Engineer: An arginine stands out on a loop of our target, phosphatidylglycerophosphatase and protein-tyrosine phosphatase 1 from Chromadorea, in a site rich in aromatic rings.

The target sequence is: MWKQFVFYPSLGYNITKNYFLQKSWPWYTRIDEVVVLGALPFRSMADELVNKENIGGVVCMVEAHEIEHSWALSANDWEKLGVRYHWLPTADFFAAPSAEMLQPAVAFINEVGASGKSVYVHCKAGRTRSATVVACYLMEKHNWLPNVAIEFMKSKRRQVVLRSLNWRSCNDYRRILDERP

The starting minibinder is: SKAAKKIVKMFRMMVKGLKKLGKMIDDLDSKEELAGILAGLILALKLYKKINKANGGSSEDQKELDKMIKESKKEEKKVKKEIKEMKKKIKNQ

The two are predicted to dock like this:
Amino acid sequence: MWKQFVFYPSLGYNITKNYFLQKSWPWYTRIDEVVVLGALPFRSMADELVNKENIGGVVCMVEAHEIEHSWALSANDWEKLGVRYHWLPTADFFAAPSAEMLQPAVAFINEVGASGKSVYVHCKAGRTRSATVVACYLMEKHNWLPNVAIEFMKSKRRQVVLRSLNWRSCNDYRRILDERP
Amino acid sequence: SKAAKKIVKMFRMMVKGLKKLGKMIDDLDSKEELAGILAGLILALKLYKKINKANGGSSEDQKELDKMIKESKKEEKKVKKEIKEMKKKIKNQ
Repeated sequence: MWKQFVFYPSLGYNITKNYFLQKSWPWYTRIDEVVVLGALPFRSMADELVNKENIGGVVCMVEAHEIEHSWALSANDWEKLGVRYHWLPTADFFAAPSAEMLQPAVAFINEVGASGKSVYVHCKAGRTRSATVVACYLMEKHNWLPNVAIEFMKSKRRQVVLRSLNWRSCNDYRRILDERP
Repeated sequence: SKAAKKIVKMFRMMVKGLKKLGKMIDDLDSKEELAGILAGLILALKLYKKINKANGGSSEDQKELDKMIKESKKEEKKVKKEIKEMKKKIKNQ
């Protein structure tokens, strides 16, 4: 109940910053040929994402209360557009996805990428929850340490910021990668 | 009107939620984000207060909006003070 009342002003803040600071606060940012990292997409953005950005998959990290709106895109809305959907709900401010949750998300990104399509990876603001997933994708793709992946992302999307829990998730993911045969 | 009362109640719940969030978070990045959200809410409250008055909003609603603005400014100042102290500790390491 109270989380949705934090969500609305938080979303409004991000909208306002985007409106006034579009160059330094873009709604979404292309990270590489596969991944686009961004904020919660409005229904009006669907055509742009599919046709301009070549989106064939979505990783959605918002909780149900963040997407149960007429202006938001549901899993069904994406599937009707021919876009594959992976839902990874993660509580804003208080949680990060576990390494076990991150592995299938990165696999999903790689599968869609192998088909020649891009993946829109998002949370509410495209700064923390979704950035954690993209960092793990980059670590695996390039065999990078977490800090290298994050600095690369910040070079493209300066608003990226990880909290302590998100850094821990990235470190755990790196450990899993290092233990693979 | 019913619509105006619902909007005022929605704002009240937002103020309460952000104050609760402030009590639960303890890291610099989250505090900085909260300060930004509070600044935005204050501007939205001030704007809505003008719209509400122009559309014949009740004096009761106007007083509640003023109270919410005051509460939000107080919370913003508290959070900014916390941010300043956290940055001071980092610098002094």

How do they meet?

Analyst: The structures here are predictions, and every effect on binding is computed from them rather than measured. That arginine, Arg163, forms a salt bridge with binder Glu33 and a hydrogen bond with binder Ser30. The binder's first helix lies against target Trp2, Phe5, Val6, Tyr8, Pro9, Phe93 and Phe94.

Engineer: With that as the baseline, would changing binder Gly17 to Ile, Asp27 to Gln and Glu33 to Trp give a firmer hold?

Analyst: No, a far weaker one is predicted, with no reliable bound arrangement. Tryptophan cannot keep Glu33's salt bridge, and isoleucine may crowd target Trp2 and Val6, which Gly17 only grazes. The individual effects can't be separated.

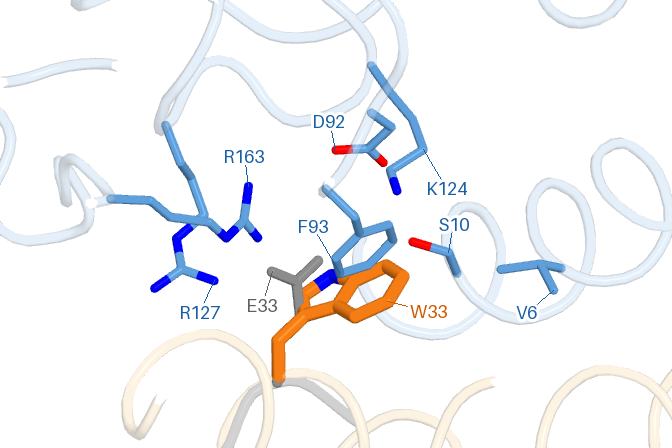
Binder Glu33 to Trp, overlaid on the baseline pose near target Phe93 and Arg163, with the old side chain gray, the new one orange and target residues blue. Each close-up shows one of several predicted models, with close polar atoms joined by dashes; the description keeps to bonds found in a majority of the models.

Engineer: Would binder Leu18 to Glu, Lys20 to Ala and Ile37 to Glu hurt binding?

Analyst: Yes, they're predicted to hurt badly, leaving the binder's placement uncertain. In the baseline, Leu18 and Ile37 both rest against target Pro9, and Lys20 lies on target Trp2. Burying carboxylates on that largely nonpolar surface is probably costly.

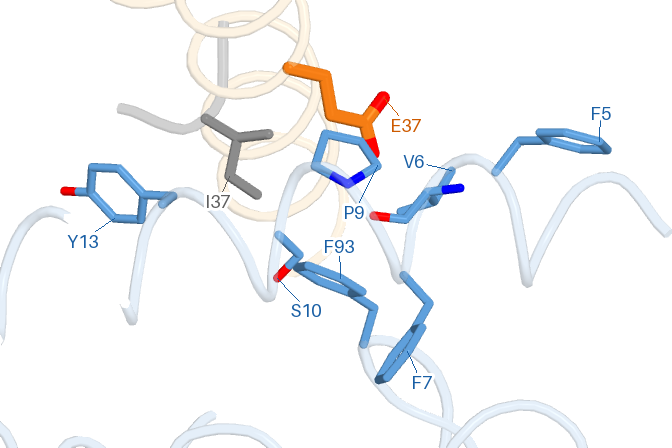
Binder Ile37 to Glu, overlaid on the baseline pose near target Pro9, Ser10 and Tyr13.

Engineer: What do Glu33 to Val, Gly36 to Tyr and Ile37 to Leu, in the binder's second helix, do?

Analyst: They greatly weaken predicted binding, and no convincing complex emerges. Valine removes the charge facing target Arg163, while tyrosine may not fit where Gly36 skims target Tyr13. Leucine could also disturb the packing.

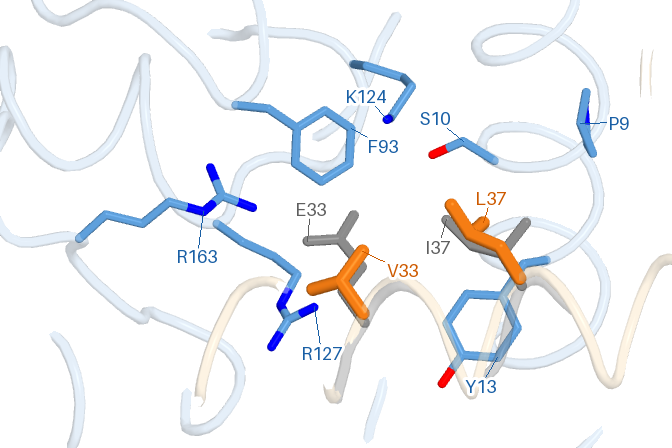
Binder Glu33 to Val and Ile37 to Leu, overlaid on the baseline pose near target Tyr13, Phe93 and Arg163.

Engineer: Does binding survive binder Asp29 to His intact?

Analyst: Yes, and it's predicted to improve greatly. Asp29, in the second helix, touches only target Val161. Histidine keeps that contact, lies against target Arg163 and hydrogen-bonds to target Thr128. Its ring plausibly covers this loop surface better than a small carboxylate. This variant becomes the baseline.

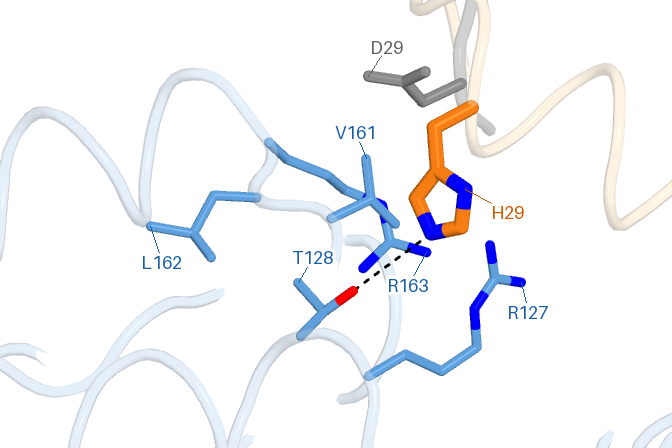
Binder Asp29 to His, with target Thr128, Val161 and Arg163.

Engineer: Does binding get worse or better with binder Ala3 to Lys, Met24 to Glu and Gly40 to Tyr?

Analyst: Better, according to the prediction. Gly40 has no stable contact, whereas tyrosine reaches from the second helix to target Pro9, Gly12, Tyr13 and Thr16. Glu24 keeps target Phe94 but loses Trp2, and position 3 stays off the interface. The ring covering a target glycine is a likely explanation, though it isn't isolated. All three replacements enter the baseline.

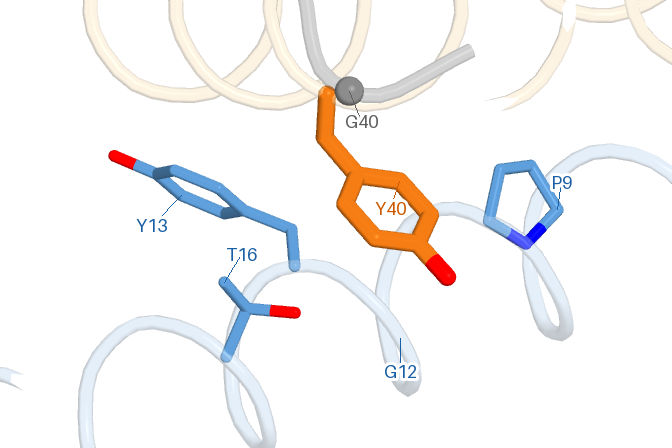
Binder Gly40 to Tyr, with target Pro9, Gly12, Tyr13 and Thr16.

Engineer: Is the variant with binder Met10 to Trp, Gly17 to Trp and Leu18 to Tyr an improvement?

Analyst: No, it's a large predicted step backward, without a trustworthy pose. Met10 and Gly17 only brush the target helix, and Leu18 already sits against target Val6 and Pro9. There may be too little room between the helices for these large rings.

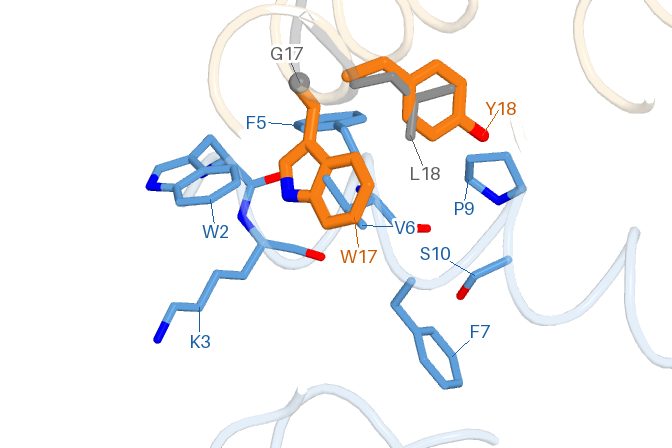
Binder Leu18 to Tyr and Gly17 to Trp, overlaid on the baseline pose near target Trp2, Val6 and Pro9.

Engineer: Would the binder hold more firmly with its Lys20 changed to Thr, Leu21 to Phe and Asp27 to Ser?

Analyst: No, much less firmly in the prediction. Positions 20 and 21 keep their partners, but Asp27, in a binder loop, forms a salt bridge with target Arg163 in this baseline, and serine loses it. Binder Ser30's hydrogen bond to that arginine goes too, although Glu33 gains a bridge to target Arg127. A looser grip on Arg163 may contribute, as may phenylalanine's bulk.

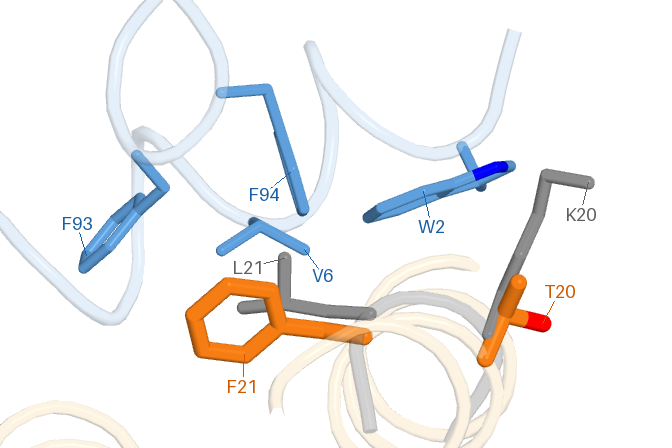
Binder Leu21 to Phe and Lys20 to Thr, with target Trp2, Val6, Phe93 and Phe94.

Engineer: Would binder Met13 to Gln, Asp27 to Leu and Glu33 to Gly hurt?

Analyst: Yes, they're predicted to hurt severely, and the binder sits differently. None of the new residues keeps a stable contact. Met13's packing on target Phe5 disappears, along with both salt bridges to target Arg163 and Glu33's bridge to target Lys124. Those acids probably help position the binder.

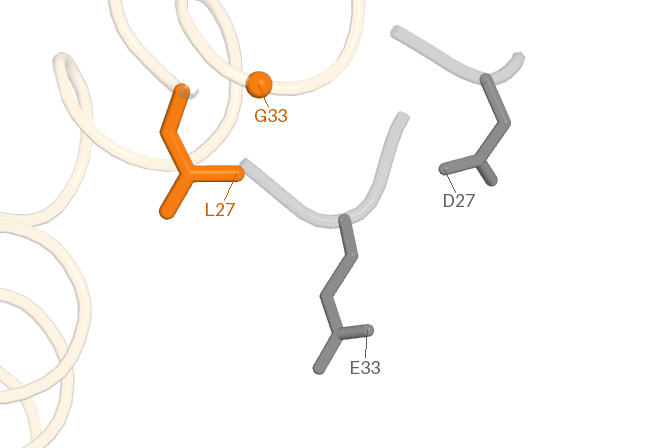
Binder Glu33 to Gly and Asp27 to Leu, with the old binder laid onto the new pose and no target residue near enough to draw.

Engineer: What does binder Ile25 to Val do?

Analyst: Nothing notable; predicted binding holds steady. Either side chain reaches from the binder's loop to target Phe93 and Phe94, so isoleucine's extra carbon seems dispensable. The baseline keeps Ile25.

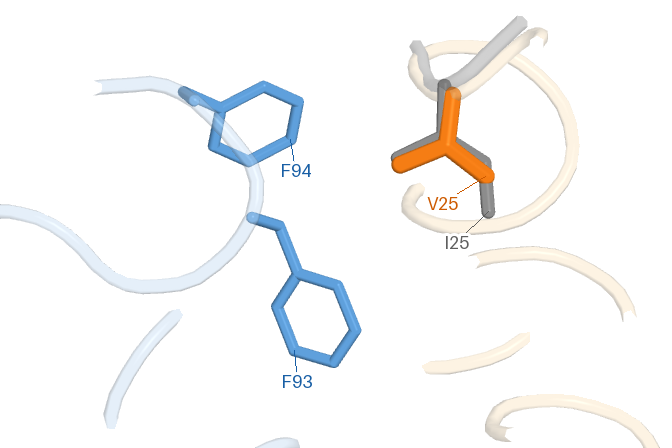
Binder Ile25 to Val, with target Phe93 and Phe94.

Engineer: Does binding survive binder Ser59 to Ala?

Analyst: Yes, it's expected to stay intact. This position lies in the third helix, and neither side chain has a lasting target contact. Ser59 stays.

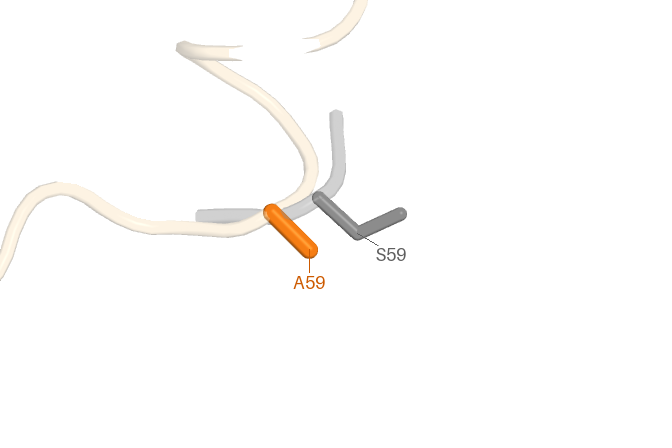
Binder Ser59 to Ala, with no target residue near enough to draw.

Engineer: Is binding worse or better with binder His29 to Leu, Ile37 to His and Tyr40 to Val?

Analyst: Worse, by the prediction. Valine keeps target Gly12 and Tyr13 but no longer reaches Pro9 or Thr16. Leu29 touches target Val161 and Arg163, and His37 adds a hydrogen bond to target Ser10, while binder Glu33 trades target Lys124 for Arg127. The reduced coverage at 40 may outweigh the gains, but no single replacement can be blamed.

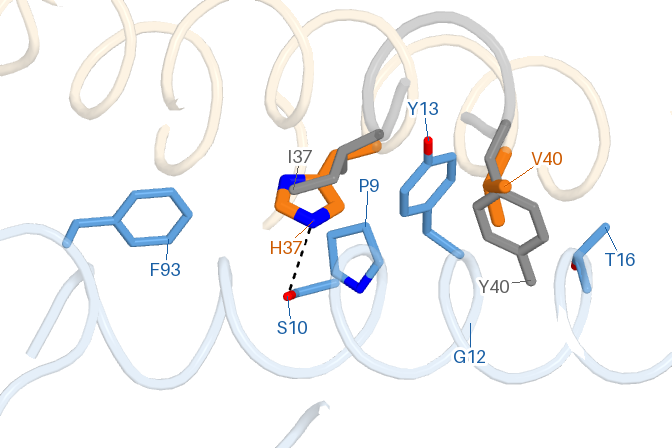
Binder Ile37 to His and Tyr40 to Val, with target Pro9, Ser10, Gly12, Tyr13 and Thr16.

Engineer: Do binder Met13 to Tyr, Glu24 to Phe and Asp27 to Lys improve on the baseline?

Analyst: No, predicted binding falls sharply. The tyrosine keeps target Phe5 and the phenylalanine adds target Trp2, but Lys27 gives up the bridge to target Arg163 and probably repels it. Binder Met14 also loses target Phe5, and Glu33 loses target Lys124. The added aromatic contact apparently cannot compensate.

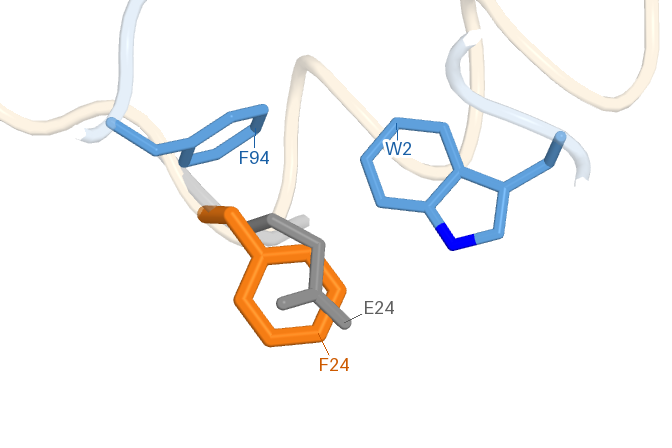
Binder Glu24 to Phe, with target Trp2 and Phe94.

Engineer: Would binder Lys20 to Arg give a firmer hold?

Analyst: No, the modelled hold is about as firm as before. Both long, positive side chains lie against target Trp2, a familiar arrangement beside an aromatic ring. Lys20 remains.

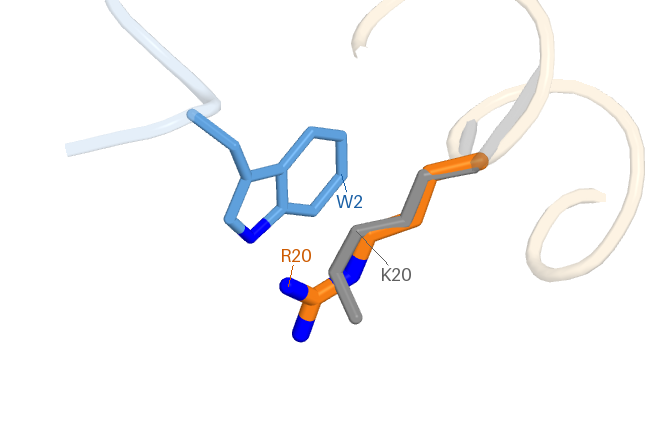
Binder Lys20 to Arg, with target Trp2.

Engineer: Would binder Leu18 to Thr hurt?

Analyst: No, little effect is predicted. Yet threonine loses target Pro9 and only grazes Val6, while binder Ile37 loses target Tyr13 and binder Tyr40 loses target Thr16. The contacts don't explain this tolerance. The baseline retains Leu18.

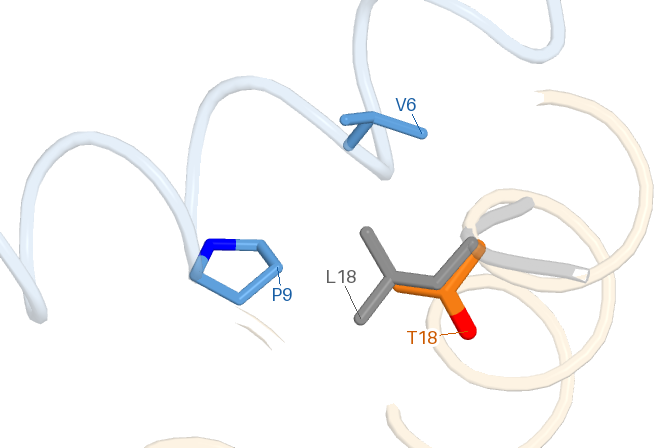
Binder Leu18 to Thr, with target Val6 and Pro9.

Engineer: What do binder Leu21 to Tyr, Glu33 to Val and Ile37 to Leu do?

Analyst: They weaken predicted binding greatly, leaving no dependable pose. Leu21 nestles among target Trp2, Val6, Phe93 and Phe94, where tyrosine may be too large or polar, and valine cannot make Glu33's salt bridges. Val33 and Leu37 also appear together in an earlier poor variant, so their effects remain entangled.

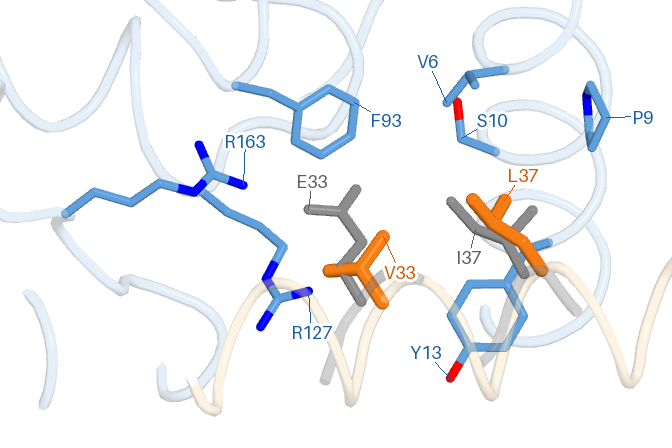
Binder Ile37 to Leu and Glu33 to Val, overlaid on the baseline pose near target Pro9, Tyr13, Phe93 and Arg163.

Engineer: Which design comes out best overall?

Analyst: The one carrying Ala3 to Lys, Met24 to Glu, Asp29 to His and Gly40 to Tyr. It's predicted to bind far better than the start, with a confidently modelled interface.

Its sequence is: SKKAKKIVKMFRMMVKGLKKLGKEIDDLHSKEELAGILAYLILALKLYKKINKANGGSSEDQKELDKMIKESKKEEKKVKKEIKEMKKKIKNQ

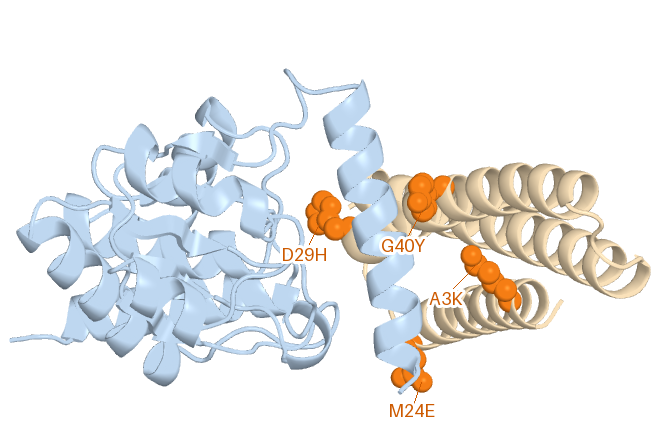
The whole final complex, with the target pale blue, the binder pale orange and side chains that differ from the start as orange spheres.

Engineer: So what does this target want from a binder?

Analyst: Around target Arg163, the predictions favor acids at binder positions 27 and 33, with Ser30 supplying a hydrogen bond. They also favor histidine over aspartate at 29, the only gain traced to a single replacement, although in the final design it keeps just its contact with target Val161.

Along the target helix, they favor nonpolar packing from binder Met13, Met14, Leu18 and Ile37, and probably a broad ring at 40. Binder Leu21 and Ile25 cover target Phe93 and Phe94. Threonine at 18, arginine at 20 and valine at 25 are each tolerated.

They disfavor variants that remove the acids at 27 or 33, add bulk at Gly17, Gly36 or Leu21, or put carboxylates at 18 and 37, though each of those warnings rests on combined replacements.